Substitutions in a minibinder against a Bifidobacterium 4'-phosphopantetheinyl transferase domain-containing protein

The target is a 4'-phosphopantetheinyl transferase domain-containing protein from Bifidobacterium, or possibly one domain of it.

Target sequence: MRIGCDLMNMSRLDGITLDDSDPFIRRTFTIDEIAAADRADDVRRYYAKVFSIKESVYKTLRIDDTRRVVLEAQLGRSLSFRDIRVELVRDWPTASLADDLAAALGGVRSCEVSVSYDGDLVMSTAVVDFLG

Starting minibinder sequence: MTLEERVRILVEALMENNGGKLTEEQLDKIVKYAAGKIEENAERGEVDDAATILDELRALAAENGIDGISEQTLRKLAEMVEDYAFDDIWFRRR

Structure prediction before any mutation:
Amino acid sequence: MRIGCDLMNMSRLDGITLDDSDPFIRRTFTIDEIAAADRADDVRRYYAKVFSIKESVYKTLRIDDTRRVVLEAQLGRSLSFRDIRVELVRDWPTASLADDLAAALGGVRSCEVSVSYDGDLVMSTAVVDFLG
Amino acid sequence: MTLEERVRILVEALMENNGGKLTEEQLDKIVKYAAGKIEENAERGEVDDAATILDELRALAAENGIDGISEQTLRKLAEMVEDYAFDDIWFRRR
């Protein structure tokens, strides 16, 4: 079982066009996440929350440069934050890993996430329980 | 691990997964192109999209008579080059 957390200021998203025309958005978020953001009352905060959750989950994976290369070689593809999929319902997030990535990590029993904000600050936590 | 070493490992893995074959010279050309593209994009602060990279990879293969690499492998490599360039910019420039 591993814990990750992330604290970010929404200003980190400054200069990013917050829709699917922006390369950072297209590469970091799934089509479903972008669609959900378009319906959110506060699109910028929505993206900040989802991005922070992805960062928290990623930290639980403990992927340094060497392990990243080994994993990507095993997968036959690069890793992406789209591999961490997030759904937000009234700030009740759920998250999951892409199936092939979860398998390469030895299997995931559970992935629990939480998010909160105050003003421009967003904080998230993740607890991931691995099978192996 | 250098960028070129990382890219070489990924190209070799893609080739093994898809059953193609490259000579060492052909592999070196593909690896040098991909690593160079990632570095050039990062220095410029803009990422070429995977479709553009794929067209350039196709041209490189044609110009050098490289026929041991599949279209699927070229697509996967183009996507990986795009991803690496983006990750480099995100960590260095933001």
């Amino acid at each position: 079982m591993r814990i990750g957390c992330d604290l970010m200021n929404m200003s980190r998203l400054d200069g990013i066009t917050l829709d699917d025309s922006d390369p950072f958005i297209r590469r970091t978020f799934t089509i479903d996440e972008i669609a959900a953001a378009d319906r959110a009352d506060d699109v910028r905060r929505y993206y900040a929350k989802v991005f922070s959750i992805k960062e928290s989950v990623y930290k639980t994976l403990r992927i340094d440069d060497t392990r990243r290369v080994v994993l990507e070689a095993q997968l036959g593809r690069s890793l992406s934050f789209r591999d961490i999929r997030v759904e937000l319902v009234r700030d009740w997030p759920t998250a999951s890993l892409a199936d092939d990535l979860a398998a390469a990590l030895g299997g995931v029993r559970s992935c629990e996430v939480s998010v909160s904000y105050d003003g421009d600050l967003v904080m998230s936590t993740a607890v991931v329980d691995f099978l192996g | 691990m250098t960028l070129e070493e990382r890219v070489r490992i990924l190209v070799e893995a893609l080739m093994e997964n898809n059953g193609g074959k490259l000579t060492e010279e052909q592999l070196d050309k593909i690896v040098k192109y991909a690593a160079g593209k990632i570095e050039e994009n990062a220095e410029r602060g803009e990422v070429d999209d995977a479709a553009t990279i794929l067209d350039e990879l196709r041209a490189l293969a044609a110009e050098n008579g490289i026929d041991g690499i599949s279209e699927q492998t070229l697509r996967k490599l183009a996507e990986m080059v795009e991803d690496y360039a983006f990750d480099d910019i995100w960590f260095r420039r933001r």

All structures and effects on binding described here are computed predictions, not measurements.

Step 1 changes the binder's Arg6 to Lys in helix 1 and Glu79 to Asp in helix 4. Predicted binding is unchanged. Both substitutions keep the charge and shorten the side chain. Neither this variant nor the starting design docks reliably, so there are no contacts to compare. The starting design remains the template, the best design so far, on which each step is made.

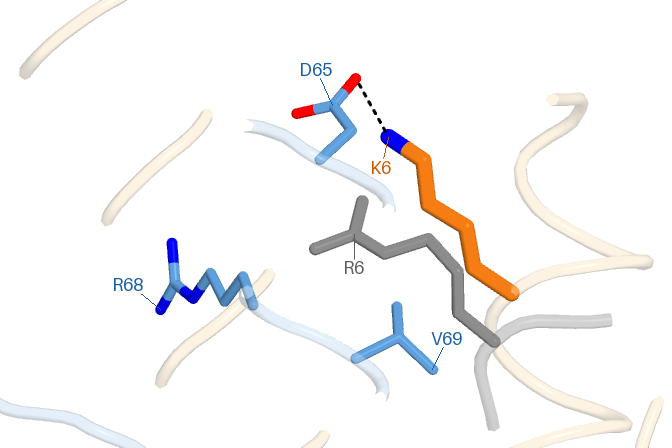
Binder Arg6 to Lys, with the old side chain in gray, the new one in orange, and target Asp65, Arg68 and Val69 in blue. Throughout, dashed lines are the polar contacts of just the one model drawn; the text follows the consensus of the predictions, so the two can differ.

Step 2, Ala13 to Gly in binder helix 1, leaves predicted affinity about the same. The substitution removes a methyl group and makes the backbone more flexible, and the binder still has no well-defined position on the target.

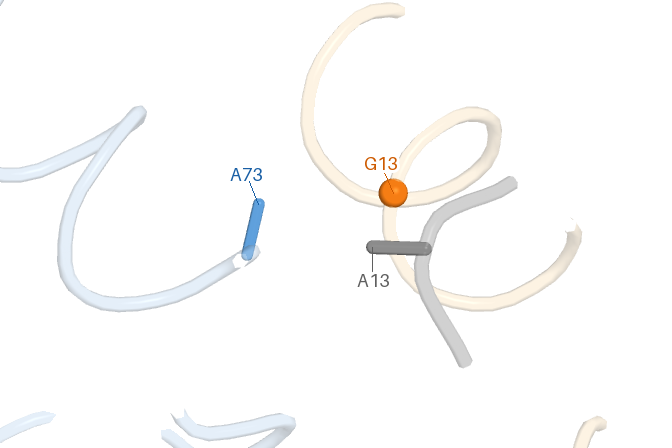
Binder Ala13 to Gly, shown with target Ala73.

Step 3 tries Arg6 to Lys alone, and predicted binding is again unchanged. In this model the binder's Lys6 lies against target Asp65 and forms a salt bridge with it. The charges are complementary, but the pairing brings no evident gain, and Arg6 stays.

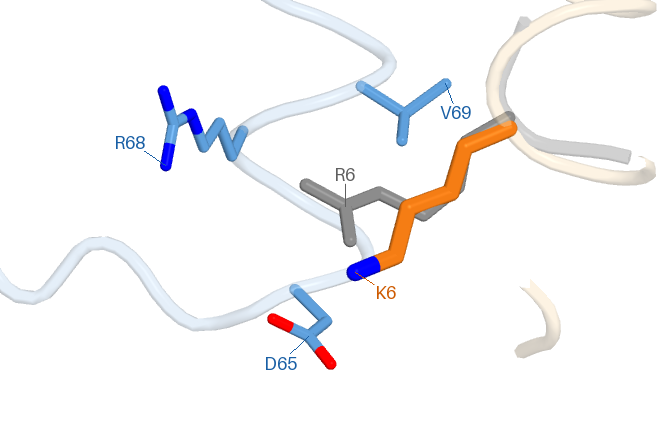
Binder Arg6 to Lys, beside target Asp65, Arg68 and Val69.

Step 4 changes Asn41 to Thr in binder helix 2. The variant is level with the template by the score. Exchanging one small polar side chain for another leaves the docking uncertain, and the substitution is not kept.

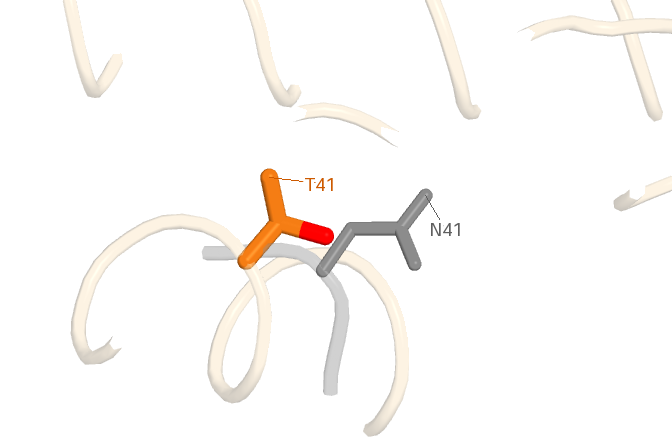
Binder Asn41 to Thr, with no target residue near enough to be drawn.

Step 5 combines Ala13 to Glu in binder helix 1 with Met80 to Glu in helix 4, and is predicted to impair binding. Two nonpolar side chains become acidic, which may make them harder to bury. Since neither complex is modelled reliably, contacts cannot explain the result.

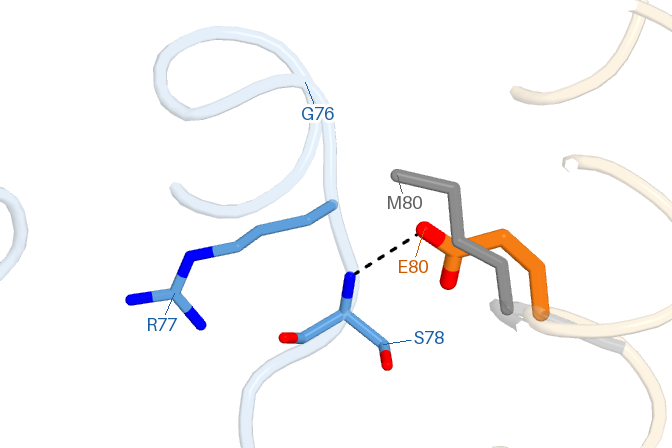
Binder Met80 to Glu, shown with target Gly76, Arg77 and Ser78.

Step 6 changes Leu14 to Trp in binder helix 1 and Asp87 to Trp in helix 4. Predicted binding is far stronger, and the binder now takes a definite position. Trp14 lies against target Glu72, Gly76 and Arg77, where a helix runs into a loop, and hydrogen bonds to the backbone of Glu72. Trp87 rests on target Tyr58, Arg68 and Phe81.

Tryptophan plausibly suits both sites: its broad ring can cover exposed backbone or nestle among aromatic and arginine side chains, and its NH can donate a hydrogen bond. The two substitutions arrive together, so neither can be credited alone. This variant becomes the template.

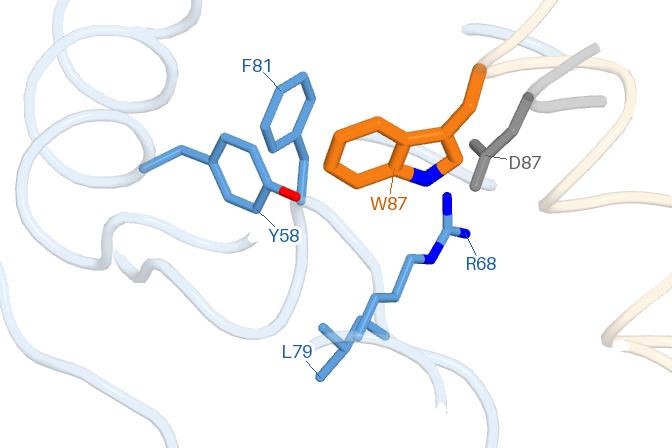
Binder Asp87 to Trp, among target Tyr58, Arg68, Leu79 and Phe81.

Step 7, Arg94 to Tyr at the binder's C terminus, has no appreciable effect on predicted binding. Arg94 forms salt bridges with target Asp6 and Glu55 but also sits near the positive charges of target Arg12 and Lys59. Tyr94 makes no lasting contact, and binder Trp90 leaves target Phe51. Attraction and repulsion may roughly cancel for the arginine, so that removing it costs little. The template keeps Arg94.

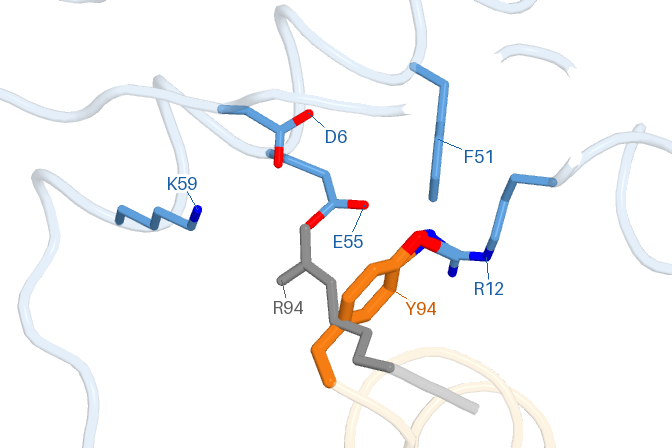
Binder Arg94 to Tyr, with target Asp6, Arg12, Phe51, Glu55 and Lys59.

Step 8 pairs Leu10 to Tyr in binder helix 1 with Met80 to Glu in helix 4. Predicted affinity is far lower, and the binder no longer docks reliably. In the template, Leu10 fits against Val69, Glu72 and Ala73 on a target helix, while Met80 touches target Ser78. Tyrosine may be too bulky for the first site and a charge costly to bury at the second, but their effects cannot be separated.

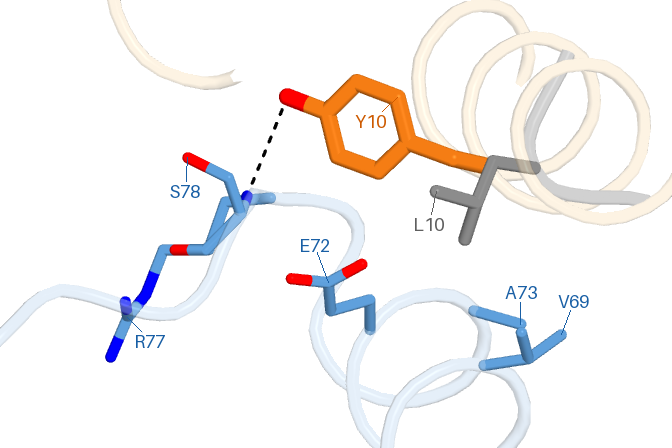
Binder Leu10 to Tyr, with target Val69, Glu72, Ala73, Arg77 and Ser78.

Step 9 changes Met80 to Leu and Phe86 to Leu, both in binder helix 4, and is predicted to improve binding. Each leucine keeps its predecessor's partners: target Ser78 for position 80, and target Pro23, Phe24 and Arg27 for position 86. Further along the helix, Phe91 gains contact with target Phe51 and Glu55, while Trp90 loses target Arg12 and Phe51. Leucine favors helices and may fit these sites more neatly, though the contacts do not show which substitution matters. Both enter the template.

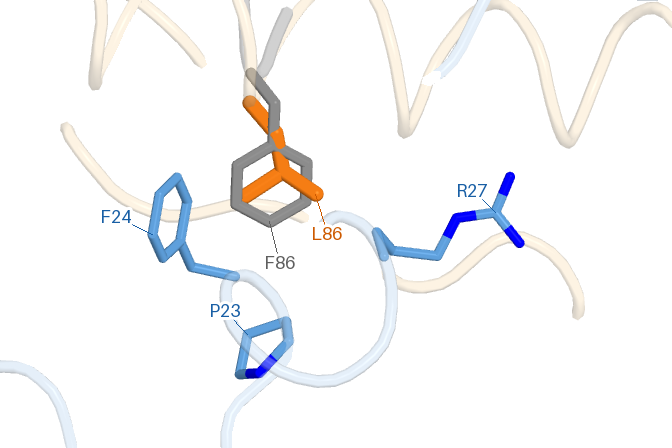
Binder Phe86 to Leu, beside target Pro23, Phe24 and Arg27.

Step 10 makes Leu10 to Lys in binder helix 1 and Arg93 to Leu in the C-terminal tail. Predicted binding is greatly reduced, and the complex loses its defined arrangement. Arg93 has no persistent target contact in the template, so the likelier cause is the charge placed where Leu10 meets target Val69, Glu72 and Ala73. Even with a glutamate nearby, this patch seems to prefer a nonpolar partner, although the substitution is not tested alone.

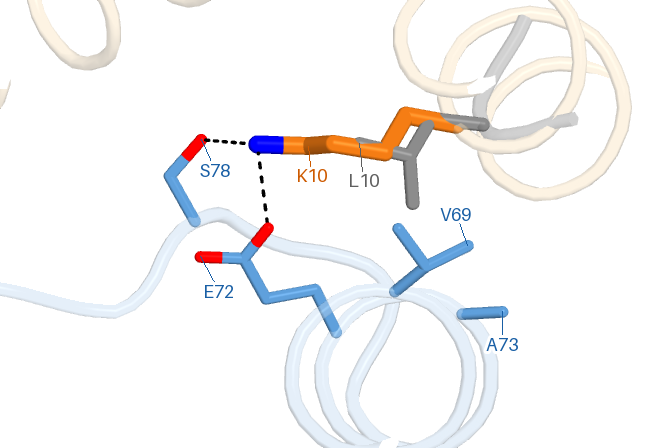
Binder Leu10 to Lys, with target Val69, Glu72, Ala73 and Ser78.

Step 11 changes Leu10 to Asp and Ala13 to Glu, on neighboring turns of binder helix 1. The variant is far inferior by the score and cannot be placed with confidence. In the template, Ala13 touches target Ala73, adjoining the surface covered by Leu10. Two carboxylates would probably be poorly solvated there and could repel target Glu72.

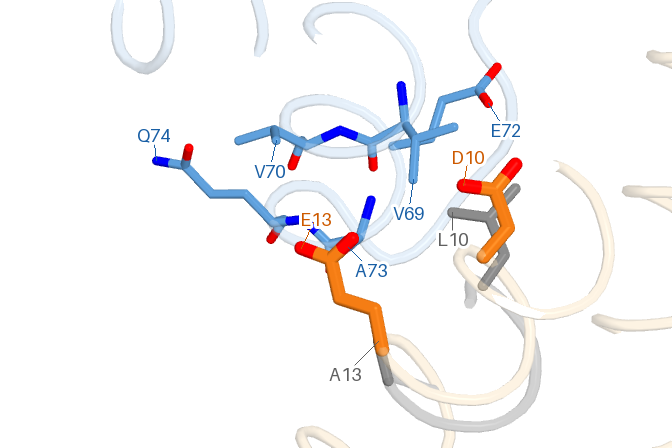
Binder Leu10 to Asp and Ala13 to Glu, overlaid on the template's pose, with target Val69, Val70, Glu72, Ala73 and Gln74.

Step 12 changes Leu86 to Gly and Phe91 to Met in binder helix 4. Predicted binding is much weaker. Where Leu86 covers target Pro23, Phe24 and Arg27, glycine only grazes Arg27, and Met91 holds none of Phe91's contacts with target Phe51, Glu55 and Phe81. Binder Glu82 and Asp83 also lose their salt bridges to target Arg27, and Trp87 leaves target Tyr58, although Trp90 regains target Arg12 and Phe51. Lost nonpolar surface and a more flexible helix could both contribute.

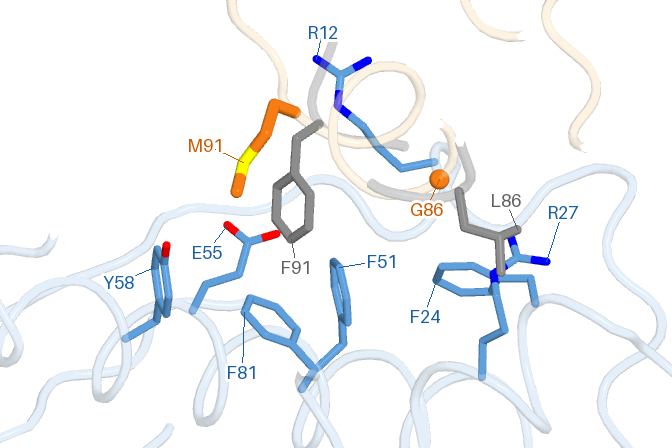
Binder Leu86 to Gly and Phe91 to Met, with target residues including Phe24, Arg27, Phe51, Glu55 and Phe81.

Step 13, Val47 to Leu in a binder loop, leaves predicted affinity unchanged. The longer side chain reaches target Pro23, whereas the template's valine has no steady partner. However, binder Leu86 gives up Pro23, and Trp90 replaces Phe91 on target Phe51 while also reaching target Arg12. Contacts appear mostly to be traded, and Val47 stays.

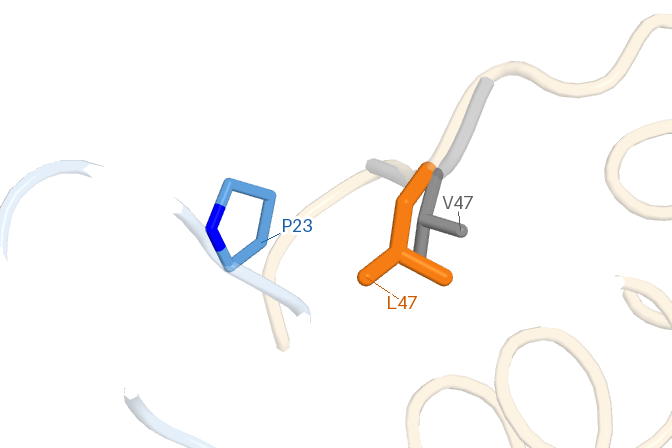
Binder Val47 to Leu, shown with target Pro23.

Step 14 changes Leu80 to Phe in binder helix 4 and is predicted to impair binding severely. Either residue touches target Ser78, but the contacts of helix 1 shift. Binder Arg6 moves its salt bridge from target Asp65 to Glu72, and Trp14 no longer rests against that glutamate. The aromatic ring may be too large for position 80 and disturb how the neighboring helix sits.

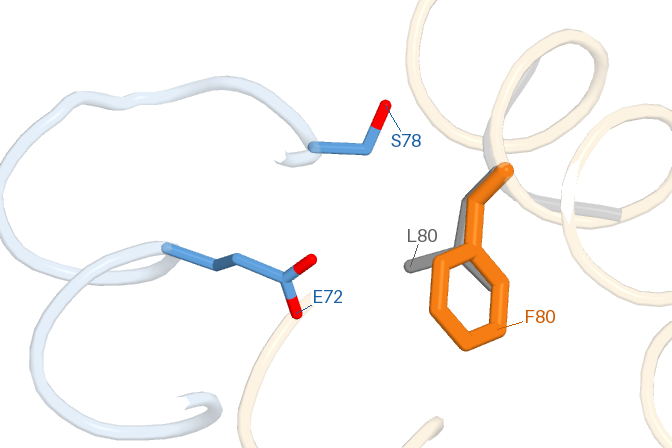
Binder Leu80 to Phe, beside target Glu72 and Ser78.

Step 15 makes Lys76 to Leu and Glu79 to Leu in binder helix 4. Predicted affinity is lower. Lys76 hydrogen bonds to the backbone of target Gly76; leucine touches target Gly76 and Arg77 but has no side-chain donor. Position 79 only brushes target Arg27 and Ser78 in either form. Binder Trp14 loses its packing against target Glu72, while Trp90 gains target Arg12, Leu13 and Phe51. Polar side chains may suit this polar stretch better, though either substitution could be responsible.

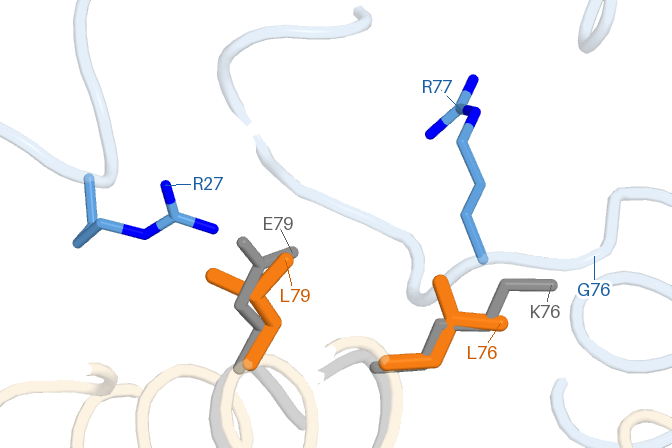
Binder Lys76 to Leu and Glu79 to Leu, with target Arg27, Gly76 and Arg77.

Step 16 changes Asn17 to Lys in binder helix 1. Predicted binding is improved. Asn17 scarcely reaches target Ala73, whereas lysine hydrogen bonds to the backbone of target Gln74 and lies against Gly76. The end of a helix exposes carbonyl oxygens, which probably favor a long, positively charged donor. Elsewhere, binder Trp90 gains target Arg12, Leu13 and Phe51, and binder Lys76 loses its bond to target Gly76, so that bond appears dispensable here. Lys17 joins the template.

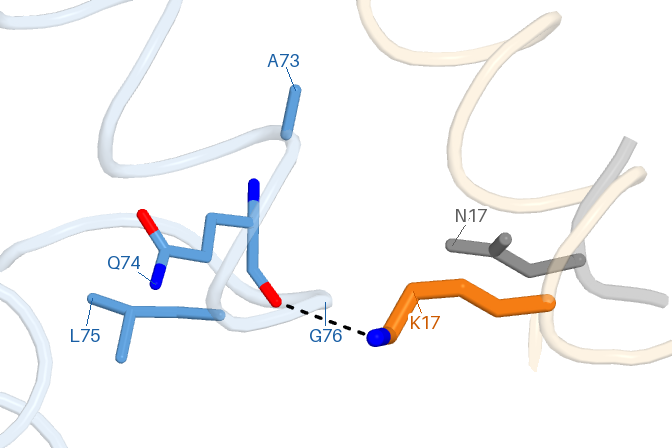
Binder Asn17 to Lys, with target Ala73, Gln74, Leu75 and Gly76.

Step 17, Lys76 to Tyr in binder helix 4, makes predicted binding far weaker. The template's lysine now lies along target Arg77, which tyrosine hardly reaches. Binder Trp14 loses its hydrogen bond to the backbone of target Glu72 and its packing against Glu72 and Arg77. New contacts from binder Arg6, Lys17 and Asp83 do not compensate, suggesting that the ring does its harm by unsettling Trp14.

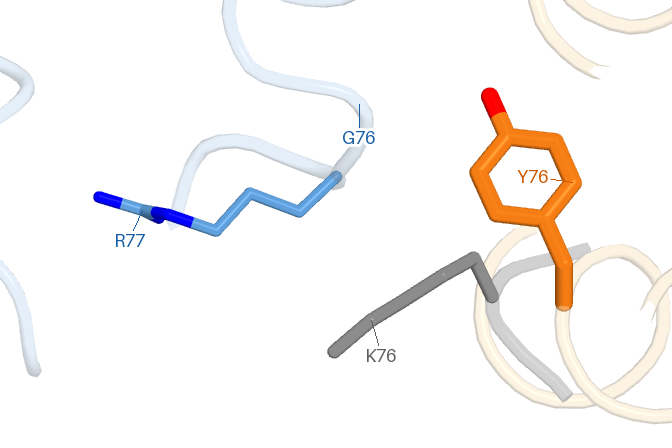
Binder Lys76 to Tyr, beside target Gly76 and Arg77.

Step 18 changes Glu82 to Gln in binder helix 4, and the variant is superior by the score. Glutamine stays against target Arg27 but gives up the glutamate's salt bridges to target Arg26 and Arg27. Binder Arg6, Trp14 and Val47 gain packing against target Asp65, Ser78 and Phe24, respectively, while Trp14, Lys17 and Leu86 lose it against target Glu72, Gly76 and Pro23. These exchanges do not clearly explain the gain. Gln82 is kept.

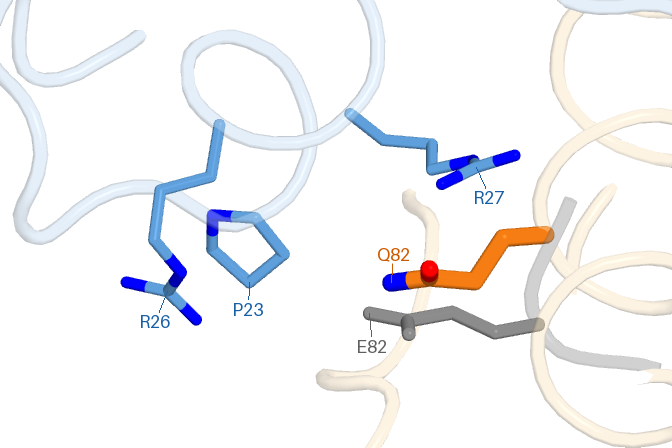
Binder Glu82 to Gln, with target Pro23, Arg26 and Arg27.

The design from step 18 is the best overall, with far stronger predicted binding than the start and a confidently modelled interface. It carries Leu14 to Trp, Asn17 to Lys, Met80 to Leu, Glu82 to Gln, Phe86 to Leu and Asp87 to Trp.

Final sequence: MTLEERVRILVEAWMEKNGGKLTEEQLDKIVKYAAGKIEENAERGEVDDAATILDELRALAAENGIDGISEQTLRKLAELVQDYALWDIWFRRR

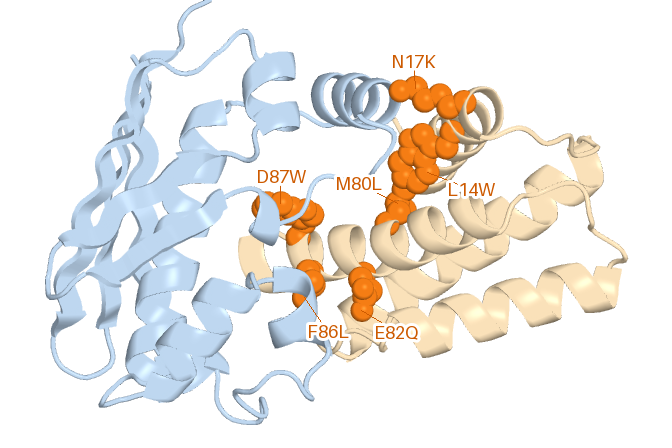
The whole final complex, with the target in pale blue, the binder in pale orange, and side chains that differ from the start as orange spheres.

The predictions favor a binder that grips this target with helices 1 and 4, with tryptophans at positions 14 and 87, the pair behind the largest gain. Trp14 covers the target's loop from Gly76 to Ser78. Trp87 sits among target Tyr58, Arg68 and Phe81 and hydrogen bonds to the backbone of Leu79. On helix 1, nonpolar Ile9, Leu10 and Ala13 cover the patch around target Val69 and Ala73. Positive residues flank them, with Arg6 pairing with target Asp65 and Lys17 bonding to the backbone of target Ala73 and Gln74.

On helix 4, the favored pattern is lysine at 76, leucines at 80 and 86, and neutral glutamine at 82. The target's arginines still have acidic partners, with binder Glu79 and Asp83 meeting Arg27 and the binder's loop residue Asp49 meeting Arg26. Aromatic Trp90 fills the patch around target Leu13, Phe24 and Phe51, and Phe91 lies on target Tyr58 and Lys59, although extra Trp90 contacts accompany both higher and lower predicted affinity.

The clearest things to avoid are aromatic rings at binder positions 76 and 80, each tested alone. Paired substitutions also argue, less directly, against charge or bulk at 10, acids at 13 and 80, leucines at both 76 and 79, and glycine at 86 combined with methionine at 91.